# Design review: a helical minibinder against a Campylobacter OmpR/PhoB-type domain

The starting design is a 90-residue minibinder that lays its third and fourth helices against an OmpR/PhoB-type domain-containing protein from Campylobacter. Every structure described here is a computed model of the two proteins together, and every binding outcome is a prediction rather than a measurement.

Target sequence: MATKDIFESRIKFKEIYEYDMKSKQLLKNGEEVQMPKNEAKLFFLLVSNIEKVVSYEVIENYVWSEKSMSNEALRMTIKKIRAKTDADLIKNISGVRYRLSGSN

Starting binder sequence: SRPMRRLMGRKFKELADIVEKAIEAGNSGDAEKYKKQIEETLEEMFRIANKNPKENMQVIKFAKAVELLYKAGLLLMALIVAYDFVEQLA

Predicted complex (target, then binder):
């Protein structure tokens, strides 16, 4: 039940964003934001639990499931998402954890 | 391998089902039962996958992500990650 509801849900946040959990498509002001594999996986992880803090270790294991993650690769992936969305959308916490901000 | 991926797909689905029950149990006495089952299922998955860790790297890392989320009390995230592995097989 809970899993099915989440998988079918559409998440609206910060008034201009809409994320479809089924298609994994992000819209900004009605336009699709193109995200390559690692950006898409990282965003999916963060948006699935908006406002929740996600550790570096979870990100490494889930997003880079087939190879090692470097700190540079993670920072570059975050930078690319911020450039396509808002600079403040993804919050860095303690330098080692990240969360998606769902409120203004 | 295909048989290993099918086996692990079933294990991740089983894991997701137990995590969902833990979410529904909340803080009730049944929660400890489901937590033990989650831990036992993860241990079995690691035992099987670590027989060929390079070949099973994705399985091991997905299971580790679920374990970390579970230990952090982020059960909904753990459920989502477990189902994502299952969906990749579809």
């Amino acid at each position: 039940m809970a899993t099915k509801d989440i998988f079918e849900s559409r998440i609206k946040f910060k008034e201009i964003y809409e994320y479809d959990m089924k298609s994994k498509q992000l819209l900004k002001n009605g336009e699709e934001v193109q995200m390559p594999k690692n950006e898409a996986k990282l965003f999916f992880l963060l948006v699935s639990n908006i406002e929740k803090v996600v550790s570096y270790e979870v990100i490494e294991n889930y997003v880079w499931s087939e190879k090692s993650m470097s700190n540079e690769a993670l920072r570059m992936t975050i930078k690319k998402i911020r450039a396509k969305t808002d600079a403040d959308l993804i919050k860095n916490i303690s330098g080692v954890r990240y969360r998606l901000s769902g409120s203004n | 391998s295909r048989p290993m991926r099918r086996l692990m797909g079933r294990k991740f689905k089983e894991l997701a089902d137990i995590v969902e029950k833990a979410i529904e149990a909340g803080n009730s006495g049944d929660a400890e039962k489901y937590k033990k089952q989650i831990e036992e299922t993860l241990e079995e998955m690691f035992r099987i996958a670590n027989k060929n860790p390079k070949e099973n790297m994705q399985v091991i890392k997905f299971a580790k992500a679920v374990e970390l989320l579970y230990k952090a009390g982020l059960l909904l995230m753990a459920l989502i990650v477990a189902y994502d592995f299952v969906e990749q097989l579809a």

Binder helix 3 follows the target from Glu57 to Lys67, where a helix gives way to a loop. Binder Lys61 rests against target Asn61 and Ser65 and hydrogen bonds to the backbone of Trp64 and Lys67. Around it, binder Met57 meets target Glu66, Phe62 meets target Tyr62 and Ser65, and Lys64 meets target Asn61. Binder Leu68 and Leu69 cover target Val58, with Leu68 also reaching target Glu57.

On binder helix 4, Leu76 touches target Ile6 and Leu79 touches target Thr3. Binder Met77 lies against target Leu45, Asn49 and Val54, and Ile80 against target Phe44 and Ser48. Binder Val81 and Asp84 both contact target Tyr62, and the aspartate also hydrogen bonds to it and forms a salt bridge with target Lys24.

Each variant is made from, and compared with, the best design so far, called the incumbent. Mutations always refer to the binder.

## Around target Tyr62 and Leu45

The complex between the target and the F62Y, E87L variant is predicted to hold about as tightly as the starting one. The new binder tyrosine stays against target Tyr62 and Ser65 and adds a hydrogen bond to target Lys41. Binder Leu87 reaches target Phe7, whereas the glutamate had no stable partner. The added contacts bring no clear net gain, and the starting design remains the incumbent.

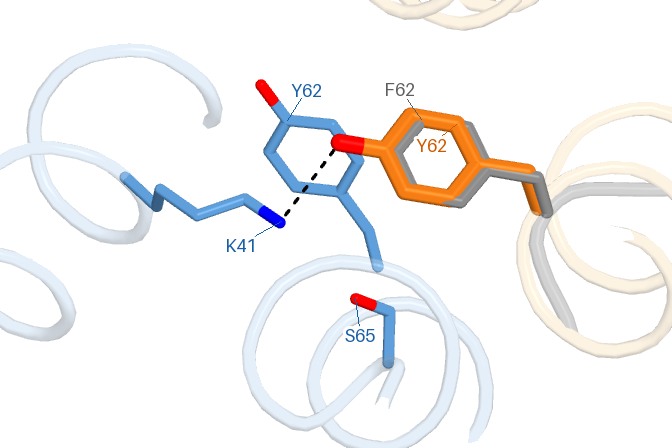
F62Y beside target Lys41, Tyr62 and Ser65, with the old side chain gray, the new one orange and target residues blue. Each close-up shows one of several predicted models, with close polar atoms joined by dashes; some don't hold up in repeat predictions, and the text doesn't count them.

F62W is likely to be detrimental to binding relative to the incumbent. Where phenylalanine sits against target Tyr62 and Ser65, tryptophan only grazes Lys41, Asn61 and Ser65. The binder shifts, and its Met77 and Leu79 lose target Val54 and Thr3 respectively, although other contacts form. The site appears to accommodate a single aromatic ring more easily than the larger indole.

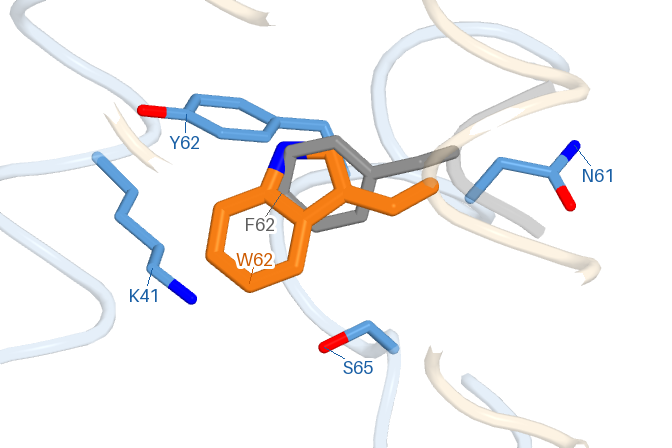
F62W with target Lys41, Asn61, Tyr62 and Ser65.

If M77N is engineered into the binder, the target is expected to find it an essentially unchanged partner. Methionine's packing against target Leu45 and Val54 gives way to hydrogen bonds with Ser48, Asn49 and the Leu45 backbone. These polar interactions plausibly make up for the lost hydrophobic contact, and the incumbent keeps Met77.

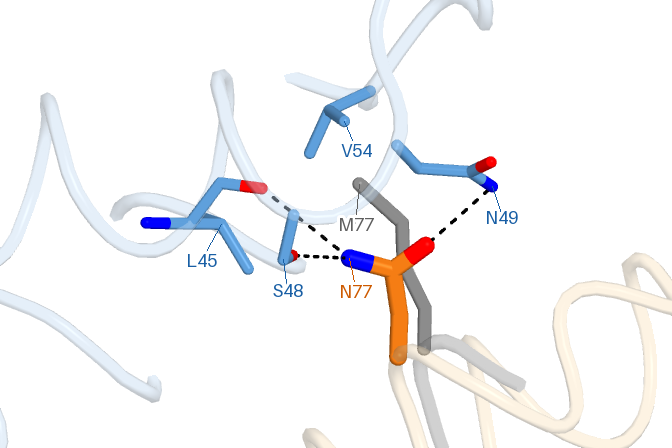
M77N with target Leu45, Ser48, Asn49 and Val54.

The E20D, A65V variant forms a complex predicted to be less tight than the incumbent's. Shortening binder Glu20, on helix 1, removes a faint contact with target Thr3. Binder Val65 presses on target Asn61 and Tyr62, which alanine only brushes, while binder Asp84 loses its packing against that tyrosine. A β-branched residue may crowd this spot, and it favors a helix less than alanine does, but the effects of the two mutations cannot be separated.

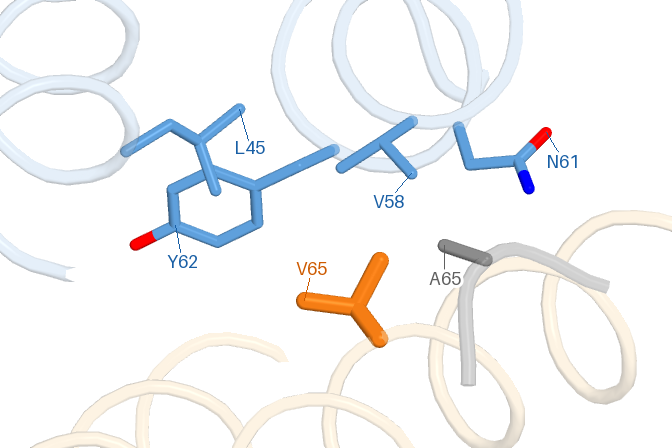
A65V with target Leu45, Val58, Asn61 and Tyr62.

## The polar contacts at the target loop and Lys24

K61Y with M77H is predicted to be highly detrimental to binding. The variant has no reliable modelled placement on the target, so only the old contacts offer clues. Tyrosine lacks the flexible, charged tip that binder Lys61 presents to the backbone of target Trp64 and Lys67, and histidine puts a rigid polar ring where methionine meets target Leu45. Either change, or both, could be responsible.

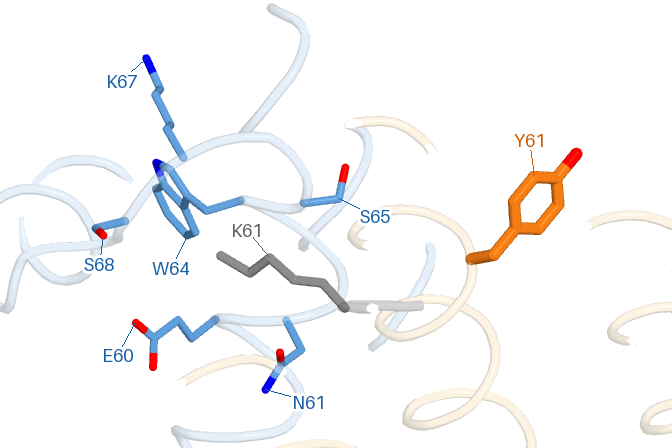
K61Y overlaid on the incumbent's pose, near target Asn61, Trp64, Ser65 and Lys67.

With Q58W and D84Q built in, the binder is expected to be a far looser partner, and again its position is uncertain. Binder Gln58 only skims target Ser65 and Glu66 in the incumbent, and tryptophan would add considerable bulk beside that loop. Glutamine at binder position 84 can still hydrogen bond but cannot form a salt bridge with target Lys24. The lost charge is a plausible cause, though it is not isolated here.

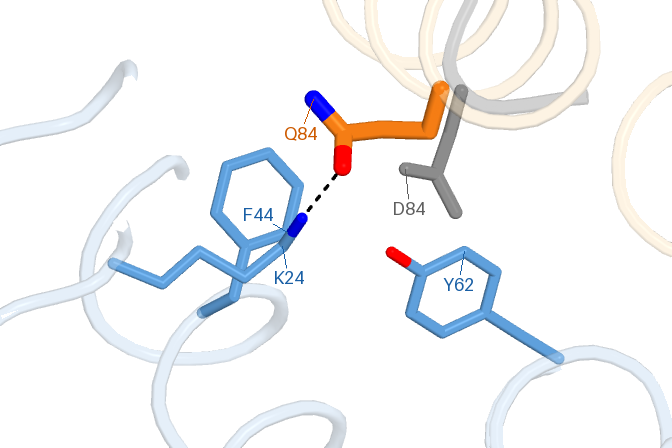
D84Q with target Lys24, Phe44 and Tyr62.

## The target's N-terminal helix and the patch at Val58

The complex with the L74N, L79F variant is predicted to be tighter than the incumbent's. Binder Leu79 touches only target Thr3, whereas phenylalanine spreads across Thr3, Lys4 and Phe7. In the binder's loop, position 74 trades light contact with target Lys52 and Val53 for light contact with Asn49 and Lys52. The broader aromatic surface is an attractive explanation, although a polar loop residue may also help. Both mutations are carried forward in the new incumbent.

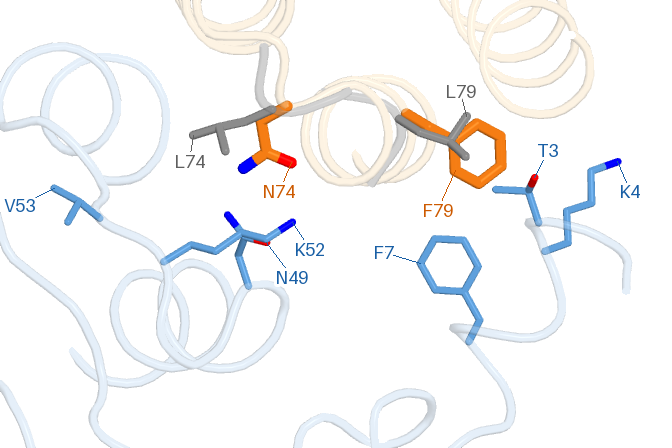
L79F and L74N with target Thr3, Lys4, Phe7, Asn49, Lys52 and Val53.

K61G together with A65L is likely to damage binding severely. Glycine gives up the lysine's hydrogen bonds to the target loop and scarcely reaches target Asn61. Binder Leu65 gains contact with target Val58, Asn61 and Tyr62, but its helix neighbors Leu68, Lys64 and Phe62 lose their respective contacts with those same residues. This suggests that leucine props the surfaces apart, while glycine removes an anchor and may loosen the helix.

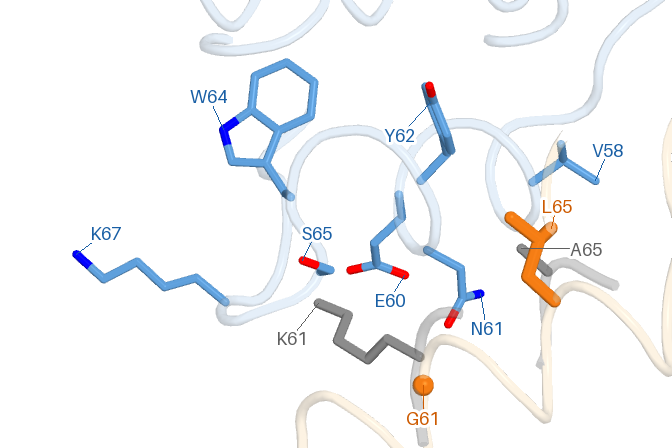
K61G and A65L with target Val58, Asn61, Tyr62, Trp64, Ser65 and Lys67.

If A65Q and L69E are introduced, the target is predicted to find the binder a much looser partner. No dependable arrangement of the complex emerges. In the incumbent, binder Ala65 sits close to target Asn61 and Tyr62, and Leu69 covers target Val58. Glutamine may be too long for the first site, and glutamate would probably have to shed water at the second without a countercharge to repay the cost.

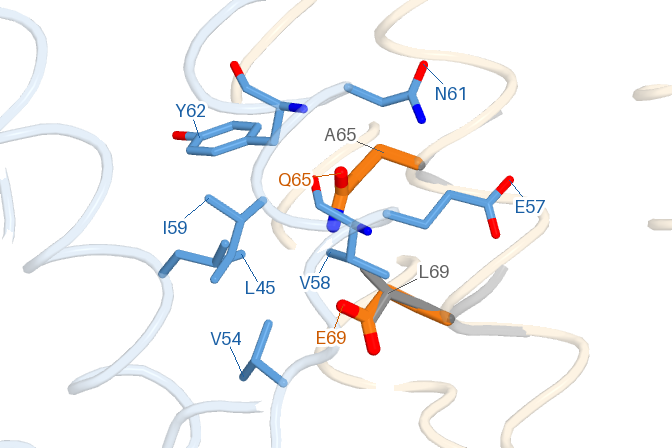
A65Q and L69E overlaid on the incumbent's pose, near target Leu45, Val54, Val58, Asn61 and Tyr62.

The K64E, F79Q variant is computed to bind far less tightly than the incumbent. Binder Gln79 hydrogen bonds to target Thr3 but loses the ring's contacts with Lys4 and Phe7. Binder Glu64 hardly meets target Asn61, against which the lysine rests, and it brings negative charge toward a target helix bearing Glu57 and Glu60. Lost hydrophobic cover and charge repulsion may both contribute.

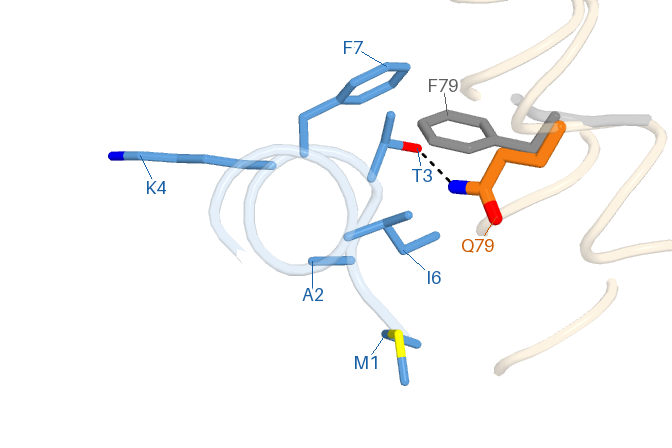
F79Q with target Thr3, Lys4, Ile6 and Phe7.

Y83F with D84H is expected to be detrimental to binding. Binder position 83 stays against target Phe7 without its hydroxyl. Binder His84 preserves both the packing and the hydrogen bond with target Tyr62, but the salt bridge to target Lys24 disappears. That loss is the likeliest explanation, and it agrees with the variant containing D84Q.

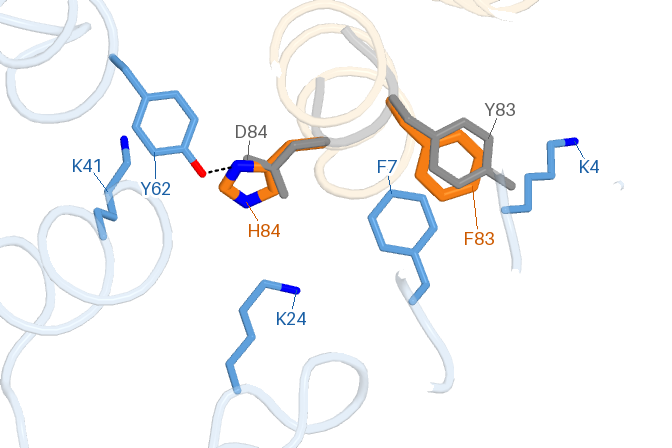
D84H and Y83F with target Phe7, Lys24 and Tyr62.

Adding E24Y is predicted to leave the binder much the same partner for the target. Binder Glu24, on helix 1, only brushes target Thr3, while tyrosine hydrogen bonds to the backbone of target Met1 and Thr3. Binder Glu20 also gains a hydrogen bond to that threonine. Bonds at a chain end may be too exposed or mobile to add much, and the mutation is not kept.

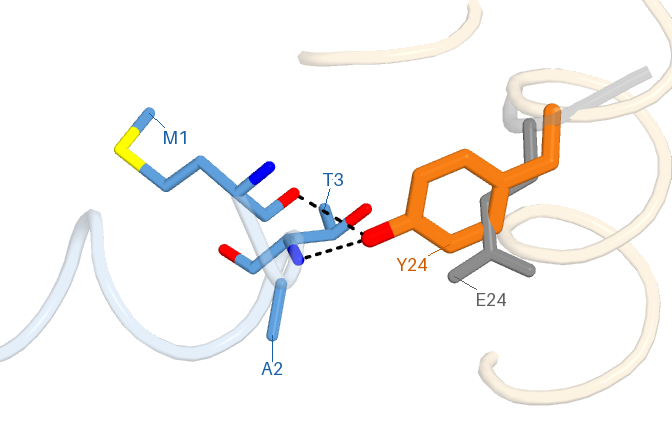
E24Y with target Met1, Ala2 and Thr3.

## The site at target Leu45, Ser48 and Asn49

The complex between the target and the M77L variant is predicted to be tighter than the incumbent's. Leucine retains target Leu45 and Asn49 and releases Ser48, which binder Ile80 now contacts, while binder Leu76 settles against target Ile6. A compact, less flexible hydrophobic side chain seems to let helix 4 seat better. This variant becomes the incumbent.

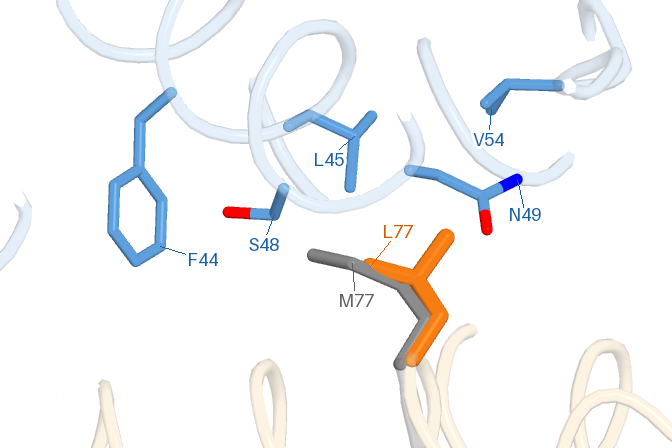
M77L with target Phe44, Leu45, Ser48, Asn49 and Val54.

L77F is likely to weaken binding relative to that incumbent. Phenylalanine touches target Leu45 and Asn49 as leucine does and adds Ser48, so the contacts alone do not explain the result. Since asparagine matches methionine here and leucine improves on it, the ring may simply be too bulky. Binder Leu77 stays.

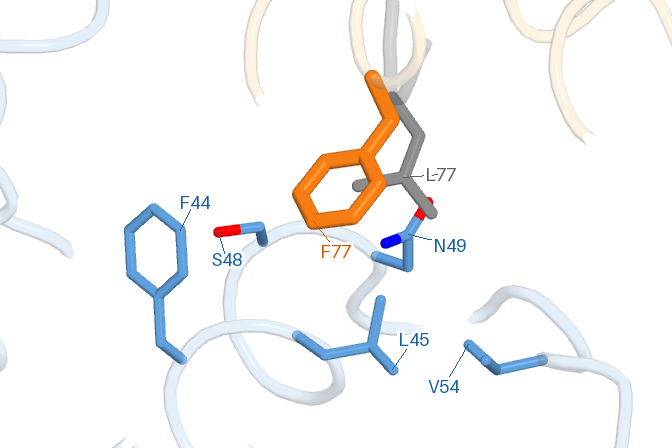
L77F with target Phe44, Leu45, Ser48, Asn49 and Val54.

## The rim and center of the interface

With E20N and K64Y in place, the target is expected to find the binder a looser partner. Binder Asn20 hydrogen bonds to target Thr3 instead of resting against it as glutamate does. Binder Tyr64 only skims target Glu57 and Asn61, giving up the lysine's firmer contact with the latter, and binder Gln58 loses target Glu66. As with K64E, poorer contact at target Asn61 may matter, but neither variant changes the lysine alone.

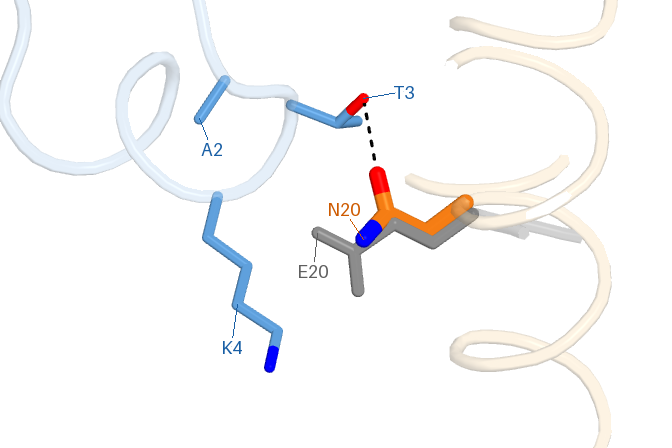
E20N with target Ala2, Thr3 and Lys4.

The L68H, V81K variant is predicted to form a far weaker complex than the incumbent, and its placement cannot be trusted. Binder Leu68 normally lies over target Glu57 and Val58, and binder Val81 against target Tyr62. A polar ring and a long, charged side chain would probably disrupt hydrophobic packing on both main binding helices at once.

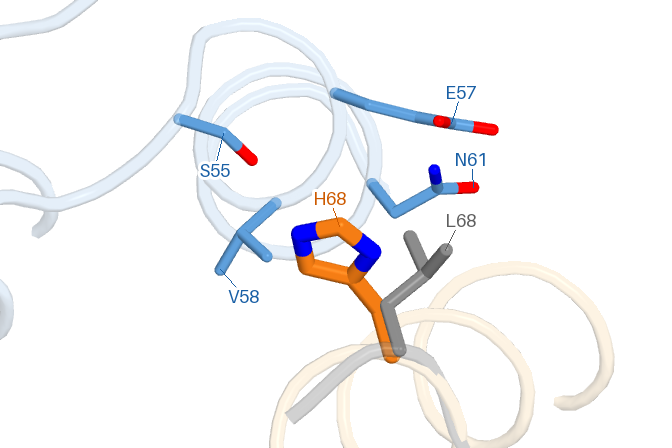
L68H overlaid on the incumbent's pose, near target Ser55, Glu57, Val58 and Asn61.

Y83K with F85I is predicted to be beneficial for binding. Binder Lys83 keeps the tyrosine's contact with target Phe7, plausibly through its aliphatic stem, and Ile85 reaches target Tyr62, whereas phenylalanine had no consistent partner. Binder Glu20 gains a hydrogen bond to target Thr3, binder Ile23 meets that threonine, and binder Gln58 hydrogen bonds to target Ser65. In exchange, binder Phe79 leaves target Lys4 and Phe7, and Asp84 loses its packing against target Tyr62. The benefit may come from this wider readjustment and cannot be assigned to either mutation alone. Both are kept.

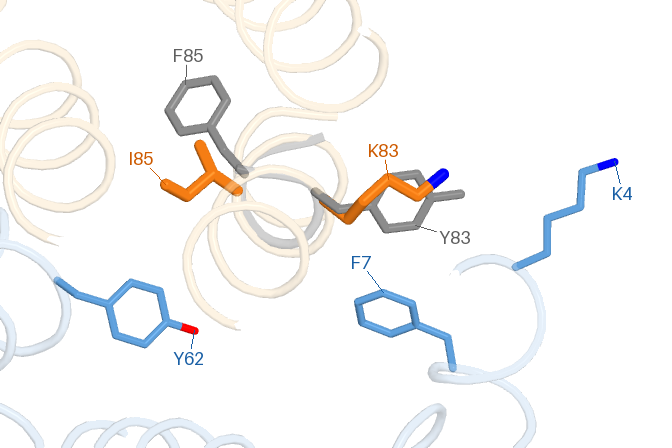
Y83K and F85I with target Lys4, Phe7 and Tyr62.

## The whole interface

The best design carries L74N, M77L, L79F, Y83K and F85I. It is predicted to bind far better than the start, and its interface is modelled with confidence. In that model, binder Asn74 hydrogen bonds to target Asn49, and binder Gln88 to target Tyr62.

Final binder sequence: SRPMRRLMGRKFKELADIVEKAIEAGNSGDAEKYKKQIEETLEEMFRIANKNPKENMQVIKFAKAVELLYKAGNLLLAFIVAKDIVEQLA

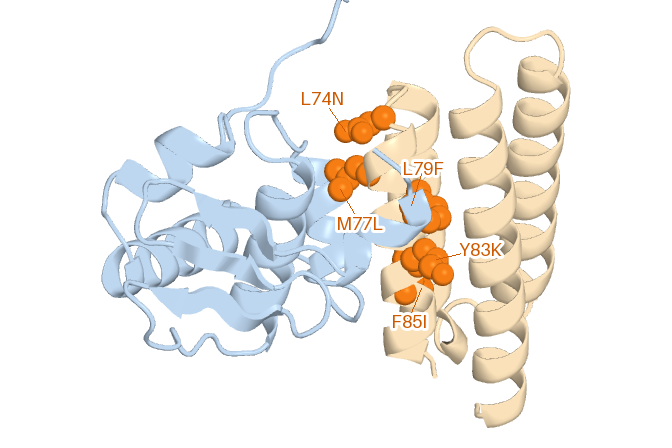
The final complex, with the target pale blue, the binder pale orange and side chains that differ from the start shown as orange spheres.

The predictions favor a binder with a closely fitted hydrophobic center. Binder Leu68 and Leu69 cover target Val58, binder Phe62, Val81 and Ile85 surround target Tyr62, and binder Ile80 spans target Ile6, Phe7, Phe44 and Ser48. The clearest evidence comes from single mutations: binder position 77 prefers leucine to methionine or phenylalanine, and position 62 prefers phenylalanine to tryptophan.

With less certainty, because the mutations come in pairs, the predictions favor binder Lys61 for the target loop backbone, Lys64 beside target Asn61, and a negative charge at position 84 for target Lys24. They also favor a small residue at binder position 65 and a large hydrophobic one at 79, with asparagine at 74 and lysine at 83 as part of the best combination. They argue against crowding binder positions 62, 65 and 77, removing the charged anchors at 61 and 84, and placing polar or charged groups at 68, 69, 79 or 81. Extra hydrogen bonds at the rim do not by themselves promise tighter predicted binding.